The target is a cupin: MSSDSDSDGDTGLDEYAAALADPGLEPGDGEVETAELVVTDDVLVKAFALGPGAELEAHDHPDSTNVFHVLEGTVTVVRGEDEEAIEAPGVVRHDRGVPHGARNETEETVIFTASLCPLPS

The starting antibody Fv, with its heavy (HC) and light (LC) chains each numbered sequentially: VH: QVQLVESGPALVKPTQTLTLTCSFSGFSLDTEGTAISWIRQPPGKALEWLALIHYRDIPFYSSSLKTRLTISKDTSKSQVVLTMTNMDPVDTATYYCARDRGFFLRNQGGLDLWGRGTLVTVSS VL: QPVLTQPPSASGTPGQRVTISCSGSSSSPNLDNPSWYQQVPGTAPKLLIYGRNKRASGVPDRFSGSKSATSASLAISGLQSEDEADYYCAAVPIDMPGYLVFGGGTKLTVL

Modelled complex:
């Protein structure tokens, strides 16, 4: 990335803190809000905040591995035909071409990141 | 003072490669969260997003057209270039470049500045 | 592929309120950051509404936006003859960064 900004907490950490403080990551019931934390030429990291009852429909990335890092709450992760509740802190890997999605079946906001590599096109 | 200008107009033959340049002024594409998109509009039809390149030179492409498109930028010339291969008469359209300020930073807007557009005609 | 559905046309008389809807598909129902554009024939589109229903600079307050989980709406109150134009919604598929989708457009006629 351009030189000097990298040294004092890198865009990922600052952008993560801003995303958590940003009014745009306070989803209402059934709502999903997002923020892009890291974008490089080969990696995307996107934060997701799911309000109670919110869903992300399952979708695959044929050319990318997708990793969820569960940061707050408990998310129900859809991985292929299986579903699993993952409580923070947690990590879930979705291999290339494996459909994946998420649901919040709790009464609290869920926050996780999705990291894709290589960057989907 | 702040503007985008597309190159052209252009007349191309089927199978040829289209190259369009978007020249911008009055802002920097190095500003975090800033991107340039290309959008086209066939006569009498809807807008169709084609591609985007953001401030870190990372391109994004329409899934239906990705094998035909290449987008790049030259910050020193304040230009963004779109190349589209294998042109066909159905690709006849007005092509726009536009500044995108909302894609990467949630509260900063959408396509907030548009060029005037340039007509690309693909003759049969 | 995400599809955004708009009515192909809308109409109203001066002074009335008109709404234009924009919906995700059953296969990609969630809308991320919908935005609205006005296009007067022969000109480039102009941003009206972005983010969580914010108006772009210079847009009159009679234009407003709203959003539910699966739809967005543009409202024009106090309709004026100069509002006759094509209106497009756009949104990002929630799981595909950099992939912007436009609706099919709504031709608004002011009677």
């Amino acid at each position: 990335m351009s030189s000097d900004s990298d040294s004092d907490g890198d865009t990922g950490l600052d952008e993560y803190a801003a995303a958590l403080a940003d009014p745009g990551l306070e989803p209402g019931d059934g709502e999903v809000e997002t923020a892009e934390l890291v974008v490089t030429d080969d990696v995307l990291v996107k934060a997701f905040a799911l309000g109670p009852g919110a869903e992300l429909e399952a979708h695959d990335h044929p050319d990318s591995t997708n990793v969820f890092h569960v940061l707050e709450g408990t998310v129900t992760v859809v991985r292929g035909e299986d579903e699993e509740a993952i409580e923070a802190p947690g990590v879930v890997r979705h291999d290339r071409g494996v459909p994946h999605g998420a649901r919040n079946e709790t009464e609290e906001t869920v926050i996780f990141t999705a990291s894709l590599c290589p960057l989907p096109s | 003072q702040v503007q985008l200008v597309e190159s052209g107009p252009a007349l191309v033959k089927p199978t040829q490669t289209l190259t369009l340049t978007c020249s911008f002024s009055g802002f920097s594409l190095d500003t975090e969260g800033t991107a340039i998109s290309w959008i086209r509009q066939p006569p009498g039809k809807a807008l169709e997003w084609l591609a985007l390149i953001h401030y870190r030179d990372i391109p994004f492409y329409s899934s239906s057209l990705k094998t035909r498109l290449t987008i790049s930028k030259d910050t020193s010339k304040s230009q963004v270039v779109l190349t589209m291969t294998n042109m066909d008469p159905v690709d006849t359209a007005t092509y726009y470049c536009a500044r995108d300020r909302g894609f990467f930073l949630r509260n900063q807007g959408g396509l907030d500045l548009w060029g005037r557009g340039t007509l690309v005609t693909v003759s049969s | 592929q995400p599809v955004l559905t708009q009515p192909p046309s809308a109409s109203g008389t001066p002074g009335q309120r008109v709404t234009i809807s924009c919906s995700g598909s059953s296969s990609s129902p969630n809308l991320d950051n919908p935005s609205w554009y006005q296009q007067v024939p022969g000109t480039a589109p102009k941003l009206l509404i972005y983010g969580r229903n914010k108006r772009a600079s210079g847009v009159p307050d009679r234009f407003s936006g709203s959003k539910s989980a699966t739809s967005a709406s543009l409202a024009i109150s106090g309709l004026q003859s100069e509002d006759e134009a094509d209106y497009y919604c756009a949104a990002v598929p929630i799981d595909m960064p950099g992939y912007l989708v436009f609706g099919g457009g709504t031709k608004l006629t002011v009677l």

All structures and binding changes here are a computational model's predictions, not experimental observations.

## Variant 1: LC N30

Owing to LC N30→Q, the complex is predicted to strengthen. The starting design has no reliable docking arrangement, whereas this variant settles with its CDR-L1 glutamine hydrogen bonding to the backbone of target E55 and E57. The extra methylene may give the amide the reach it needs. This becomes the reference, the best design so far, on which the next variant is built.

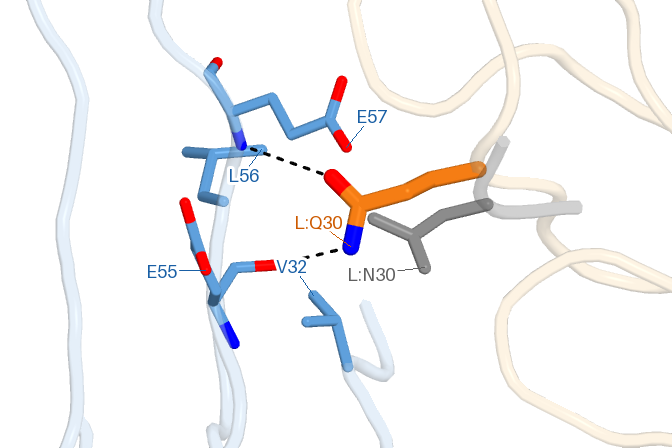
LC N30→Q near target V32, E55, L56 and E57, with the old side chain gray, the new one orange and target residues blue. In every panel, a dashed line is a polar contact in that particular model; the text follows the consensus of the predictions, so the two can differ.

## Variant 2: HC F104

If HC F104→L is tested, it should come out about level with the reference. In CDR-H3, phenylalanine rests against target E36 and shares a backbone hydrogen bond with it. Leucine only grazes target E36 and V39, so the ring seems dispensable at this stage. The reference keeps phenylalanine.

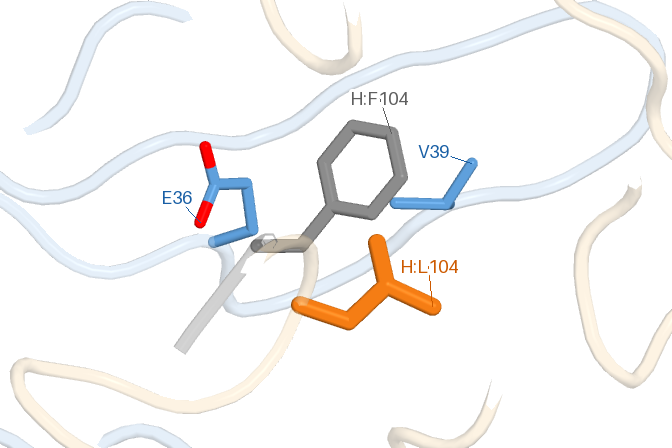
HC F104→L beside target E36 and V39.

## Variant 3: LC I94

Taken on its own, LC I94→L appears binding-neutral in the model. This CDR-L3 isoleucine sits against target T34, F48 and L56, and its backbone hydrogen bonds to target K46. Leucine instead meets target V32 and L56, plausibly an even trade of nonpolar surface. Isoleucine stays.

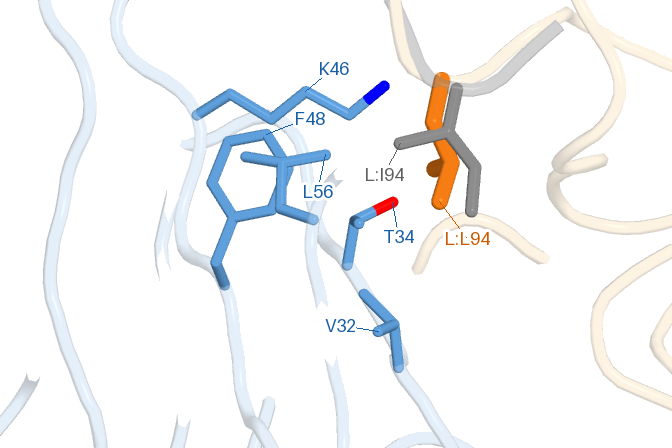
LC I94→L among target V32, T34, K46, F48 and L56.

## Variant 4: LC P29

Carrying LC P29→H, the binder is essentially unchanged in predicted binding. Proline only brushes target E57 and histidine finds no lasting partner, so there is probably little to lose. The substitution is not kept.

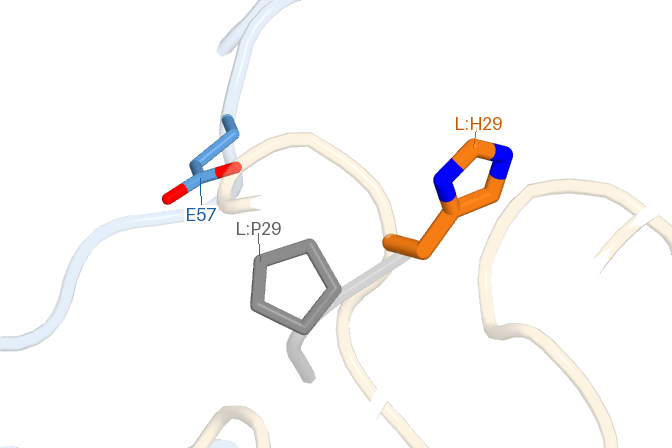
LC P29→H near target E57.

## Variant 5: HC F104 and LC I94

The binder bearing HC F104→V + LC I94→G is expected to stick far worse than the reference, and is dropped. It no longer docks convincingly, where the old residues engaged target E36 and the patch around target F48. Both positions tolerate leucine, so these smaller residues may remove too much packing, and glycine may loosen the loop. Neither can be blamed alone.

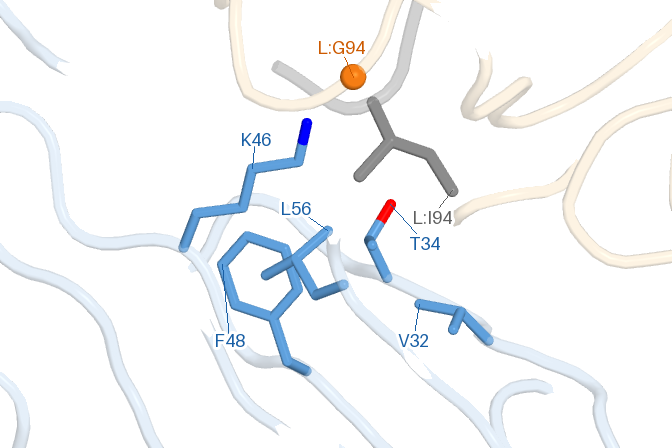
LC I94→G with target V32, T34, K46, F48 and L56.

## Variant 6: LC D95

With LC D95→T, the modelled complex strengthens. Both side chains lean on target H59, so the contacts do not explain the gain. Removing a negative charge near an acidic surface is one possible reason. Threonine joins the reference.

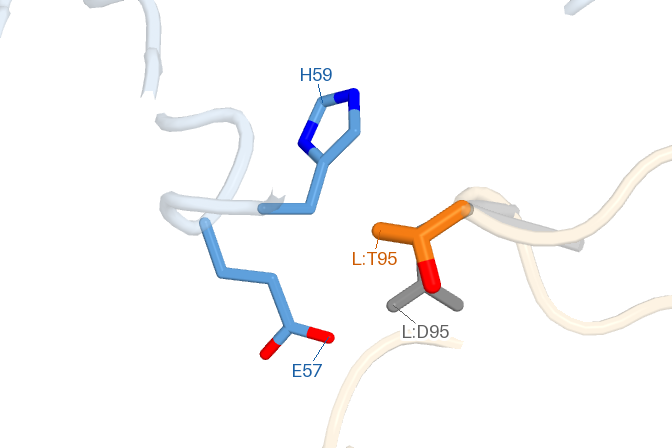
LC D95→T beside target E57 and H59.

## Variant 7: Four positions across both chains

If HC F60→M + HC N107→D + LC P29→T + LC D32→H is tested, it should fall far behind the reference. No dependable binding arrangement emerges. The first three original residues only skim the target, while LC D32 both packs against and hydrogen bonds to target T34. Losing that grip could matter, as could adding an acid at HC 107, but the effects cannot be separated. None is kept.

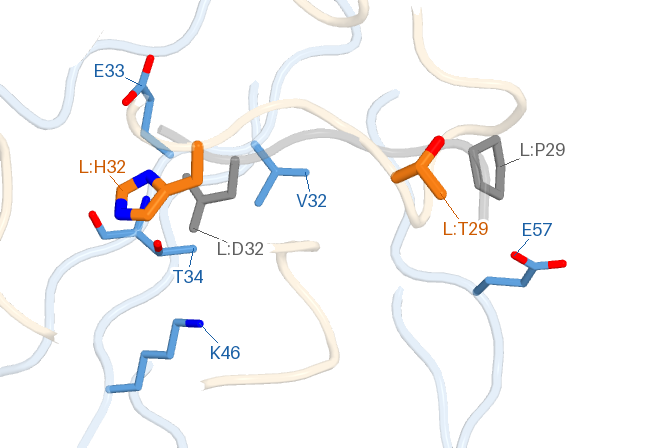
LC D32→H + LC P29→T with target V32, E33, T34, K46 and E57.

## Variant 8: LC D32

By itself, LC D32→N appears to disfavor binding in the model. Asparagine preserves a hydrogen bond to target T34 but loses the packing there, and LC I94 shifts from target L56 to F48. Even a similarly shaped side chain may therefore disturb its neighbors' fit. The reference stands.

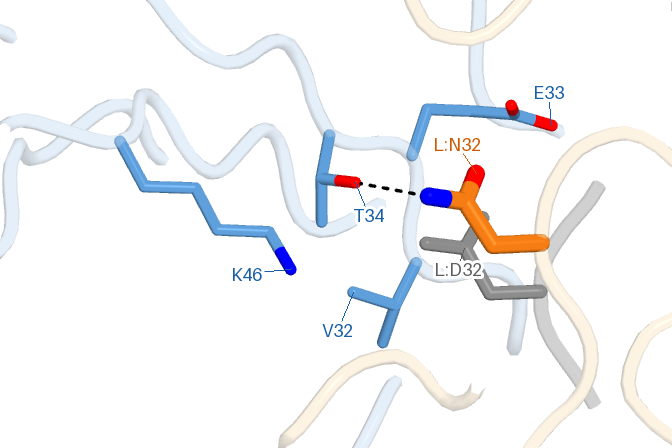
LC D32→N near target V32, E33, T34 and K46.

## Variant 9: LC N33 and M96

Carrying LC N33→F + LC M96→Q, the binder improves on the reference in predicted binding. Neither old residue holds a steady contact, nor does the new glutamine, but phenylalanine lies against target L25 and E33. The ring is a plausible contributor, though it is never tried alone.

Elsewhere, LC D32 gains contacts with target E33 and the T34 backbone, and HC F103 meets target V39, while some light-chain contacts with target L44, L56 and E57 disappear. Both substitutions carry forward.

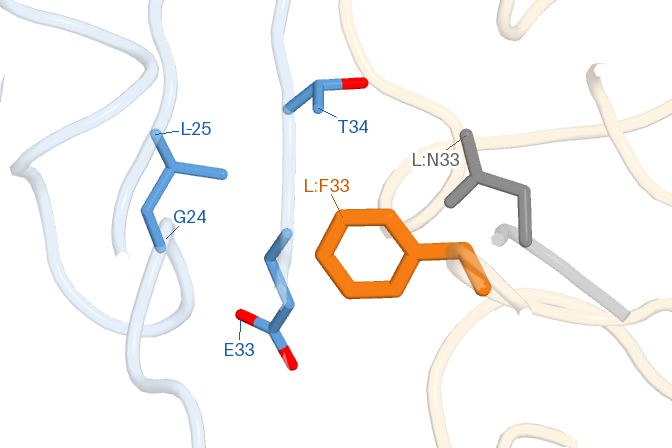
LC N33→F with target G24, L25, E33 and T34.

## Variant 10: Charged and polar loop positions

The binder bearing HC E32→R + HC R56→N + HC Q108→K + LC R52→K is predicted to hold the target better than the reference. HC 32 and HC 108, previously unengaged, now hydrogen bond to the backbone of target L37 and T34, respectively. HC 56 trades packing on target G9 for a hydrogen bond to the target V39 backbone. LC 52 keeps its salt bridge to target E33 but loses its bond to the target G24 backbone.

HC L105 also settles onto target G24, L25 and A35. The new backbone bonds and more positive net charge probably suit this acidic target. All four enter the reference and share the credit.

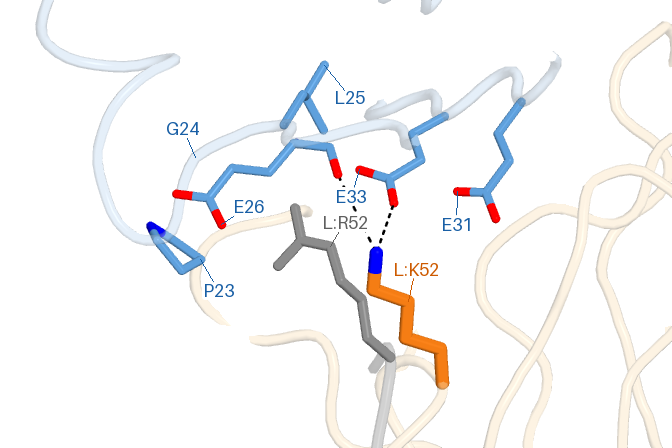
LC R52→K near target G24, E26, E31 and E33.

## Variant 11: HC L105 and LC Q30

Owing to HC L105→F + LC Q30→V, the complex is predicted to weaken sharply, and its geometry becomes uncertain. Valine cannot replace glutamine's hydrogen bonds, now made to the backbone of target G30, V32 and E55. Phenylalanine may also be too bulky for leucine's place against target G24, L25 and A35. Either could be responsible, and both are discarded.

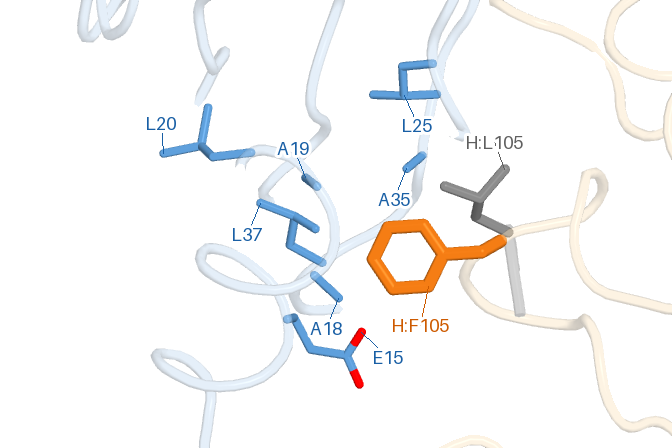
HC L105→F among target residues including L20, L25, A35 and L37.

## Variant 12: LC K54

Put to the test, LC K54→Y should trail the reference. Lysine lightly touches target P23, and tyrosine has no stable contact. HC R32 gains a salt bridge to target D10, but HC L105 leaves target G24 and L25, and LC Q30 loses its bond to target V32. Those shifts, or the lost positive charge, may explain the decline. Lysine stays.

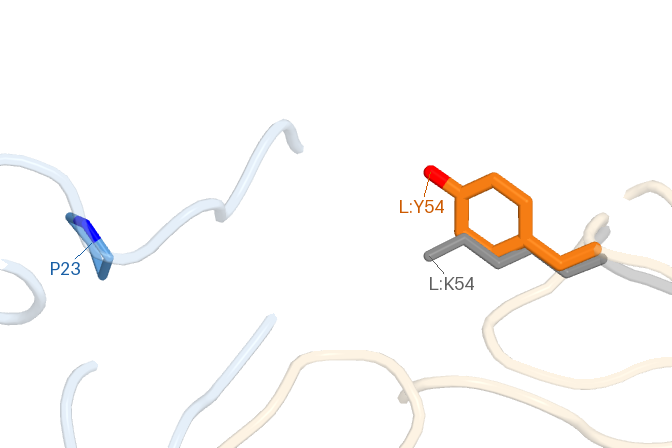
LC K54→Y near target P23.

## Variant 13: LC I94 again

In isolation, LC I94→T looks neutral for predicted binding. Isoleucine's packing against target V32 and F48 gives way to glancing contacts from the smaller, more polar threonine. New backbone hydrogen bonds, from HC F104 to target E36 and from LC Q96 to target K46, may compensate. The reference is unchanged.

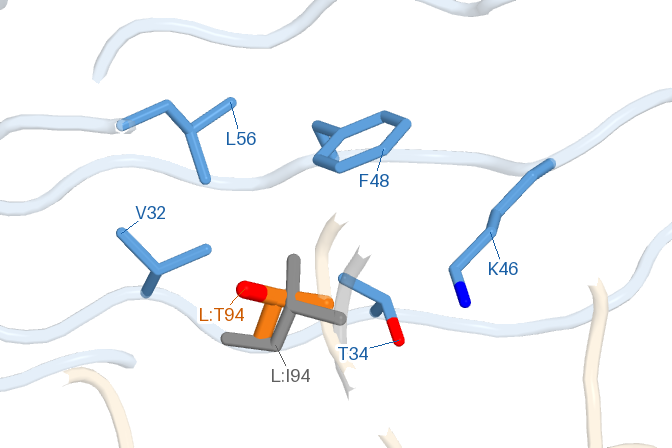
LC I94→T among target V32, T34, K46, F48 and L56.

## Variant 14: HC H54, HC L105 and LC D32

Carrying HC H54→L + HC L105→T + LC D32→N, the binder improves in computed binding and becomes the reference. Leucine at HC 54 nestles against target V39, which histidine hardly reached. HC 105 gives up its packing on target G24, L25 and A35 for faint contact with target D22 and P23. LC N32 keeps the hydrogen bonds to target T34 but loses aspartate's packing.

Since LC D32→N alone was unfavorable in an earlier background, it may be either outweighed or better accommodated here. The hydrophobic match at target V39 could explain the gain, but no variant isolates it.

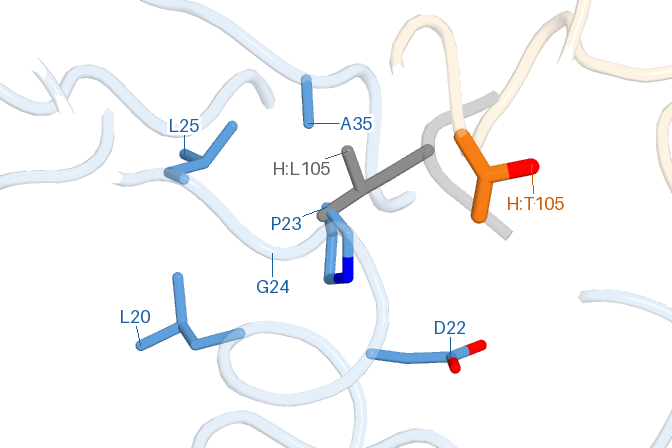
HC L105→T near target D22, P23, G24, L25 and A35.

## Variant 15: HC R32, LC P29 and LC F33

The binder bearing HC R32→K + LC P29→I + LC F33→Y is expected to bind far worse than the reference. Lysine loses arginine's hydrogen bond to the target L37 backbone, and isoleucine loses the packing proline now makes on target E57. Tyrosine adds a hydrogen bond to target E33 but leaves target L25. HC F104 also slips off target L37, and LC Q30 loses its bonds to target G30 and V32. One new polar contact apparently cannot repay such widespread losses, and the set is dropped.

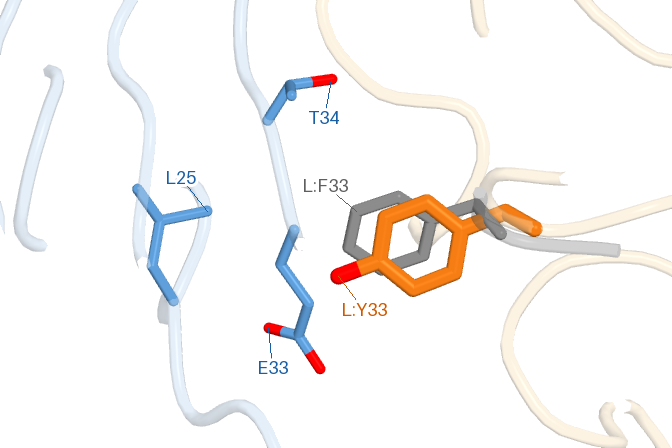
LC F33→Y beside target L25, E33 and T34.

## What the predictions favor

Variant 14 is the best overall, with a confidently modelled interface and far better predicted binding than the start. It carries HC E32→R + H54→L + R56→N + L105→T + Q108→K and LC N30→Q + D32→N + N33→F + R52→K + D95→T + M96→Q.

Its sequence: VH: QVQLVESGPALVKPTQTLTLTCSFSGFSLDTRGTAISWIRQPPGKALEWLALILYNDIPFYSSSLKTRLTISKDTSKSQVVLTMTNMDPVDTATYYCARDRGFFTRNKGGLDLWGRGTLVTVSS VL: QPVLTQPPSASGTPGQRVTISCSGSSSSPQLNFPSWYQQVPGTAPKLLIYGKNKRASGVPDRFSGSKSATSASLAISGLQSEDEADYYCAAVPITQPGYLVFGGGTKLTVL

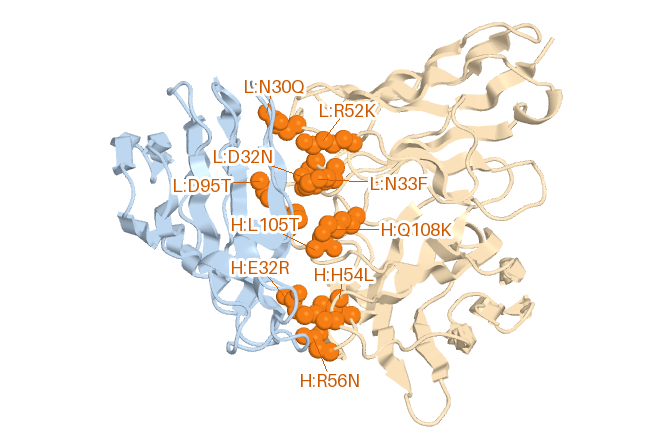
The final complex, with the target pale blue, the binder pale orange and side chains that differ from the start as orange spheres.

The predictions favor polar side chains that reach the target's backbone: LC Q30 at target G30 and V32, LC N32 (or aspartate) at target T34, HC R32 at target L37 and HC N56 at target V39. Around them, positive residues match the target's acids, with LC K52, LC K67 and HC K108 pairing with target E33, E31 and D22, respectively.

They also favor nonpolar cover. HC L54, I58, F60 and F104 gather around target V39, LC F33 covers target L25, and LC I94 sits on target V32 and T34. Next to target H59, threonine is preferred to aspartate at LC 95.

Moderate single substitutions at HC 104 or LC 94 are tolerated, but the model argues against shrinking both sharply at once. It also disfavors tyrosine at LC 54 and combinations that strip away the hydrogen bonds of LC Q30, LC 32 or HC R32, even when some of the swaps look conservative.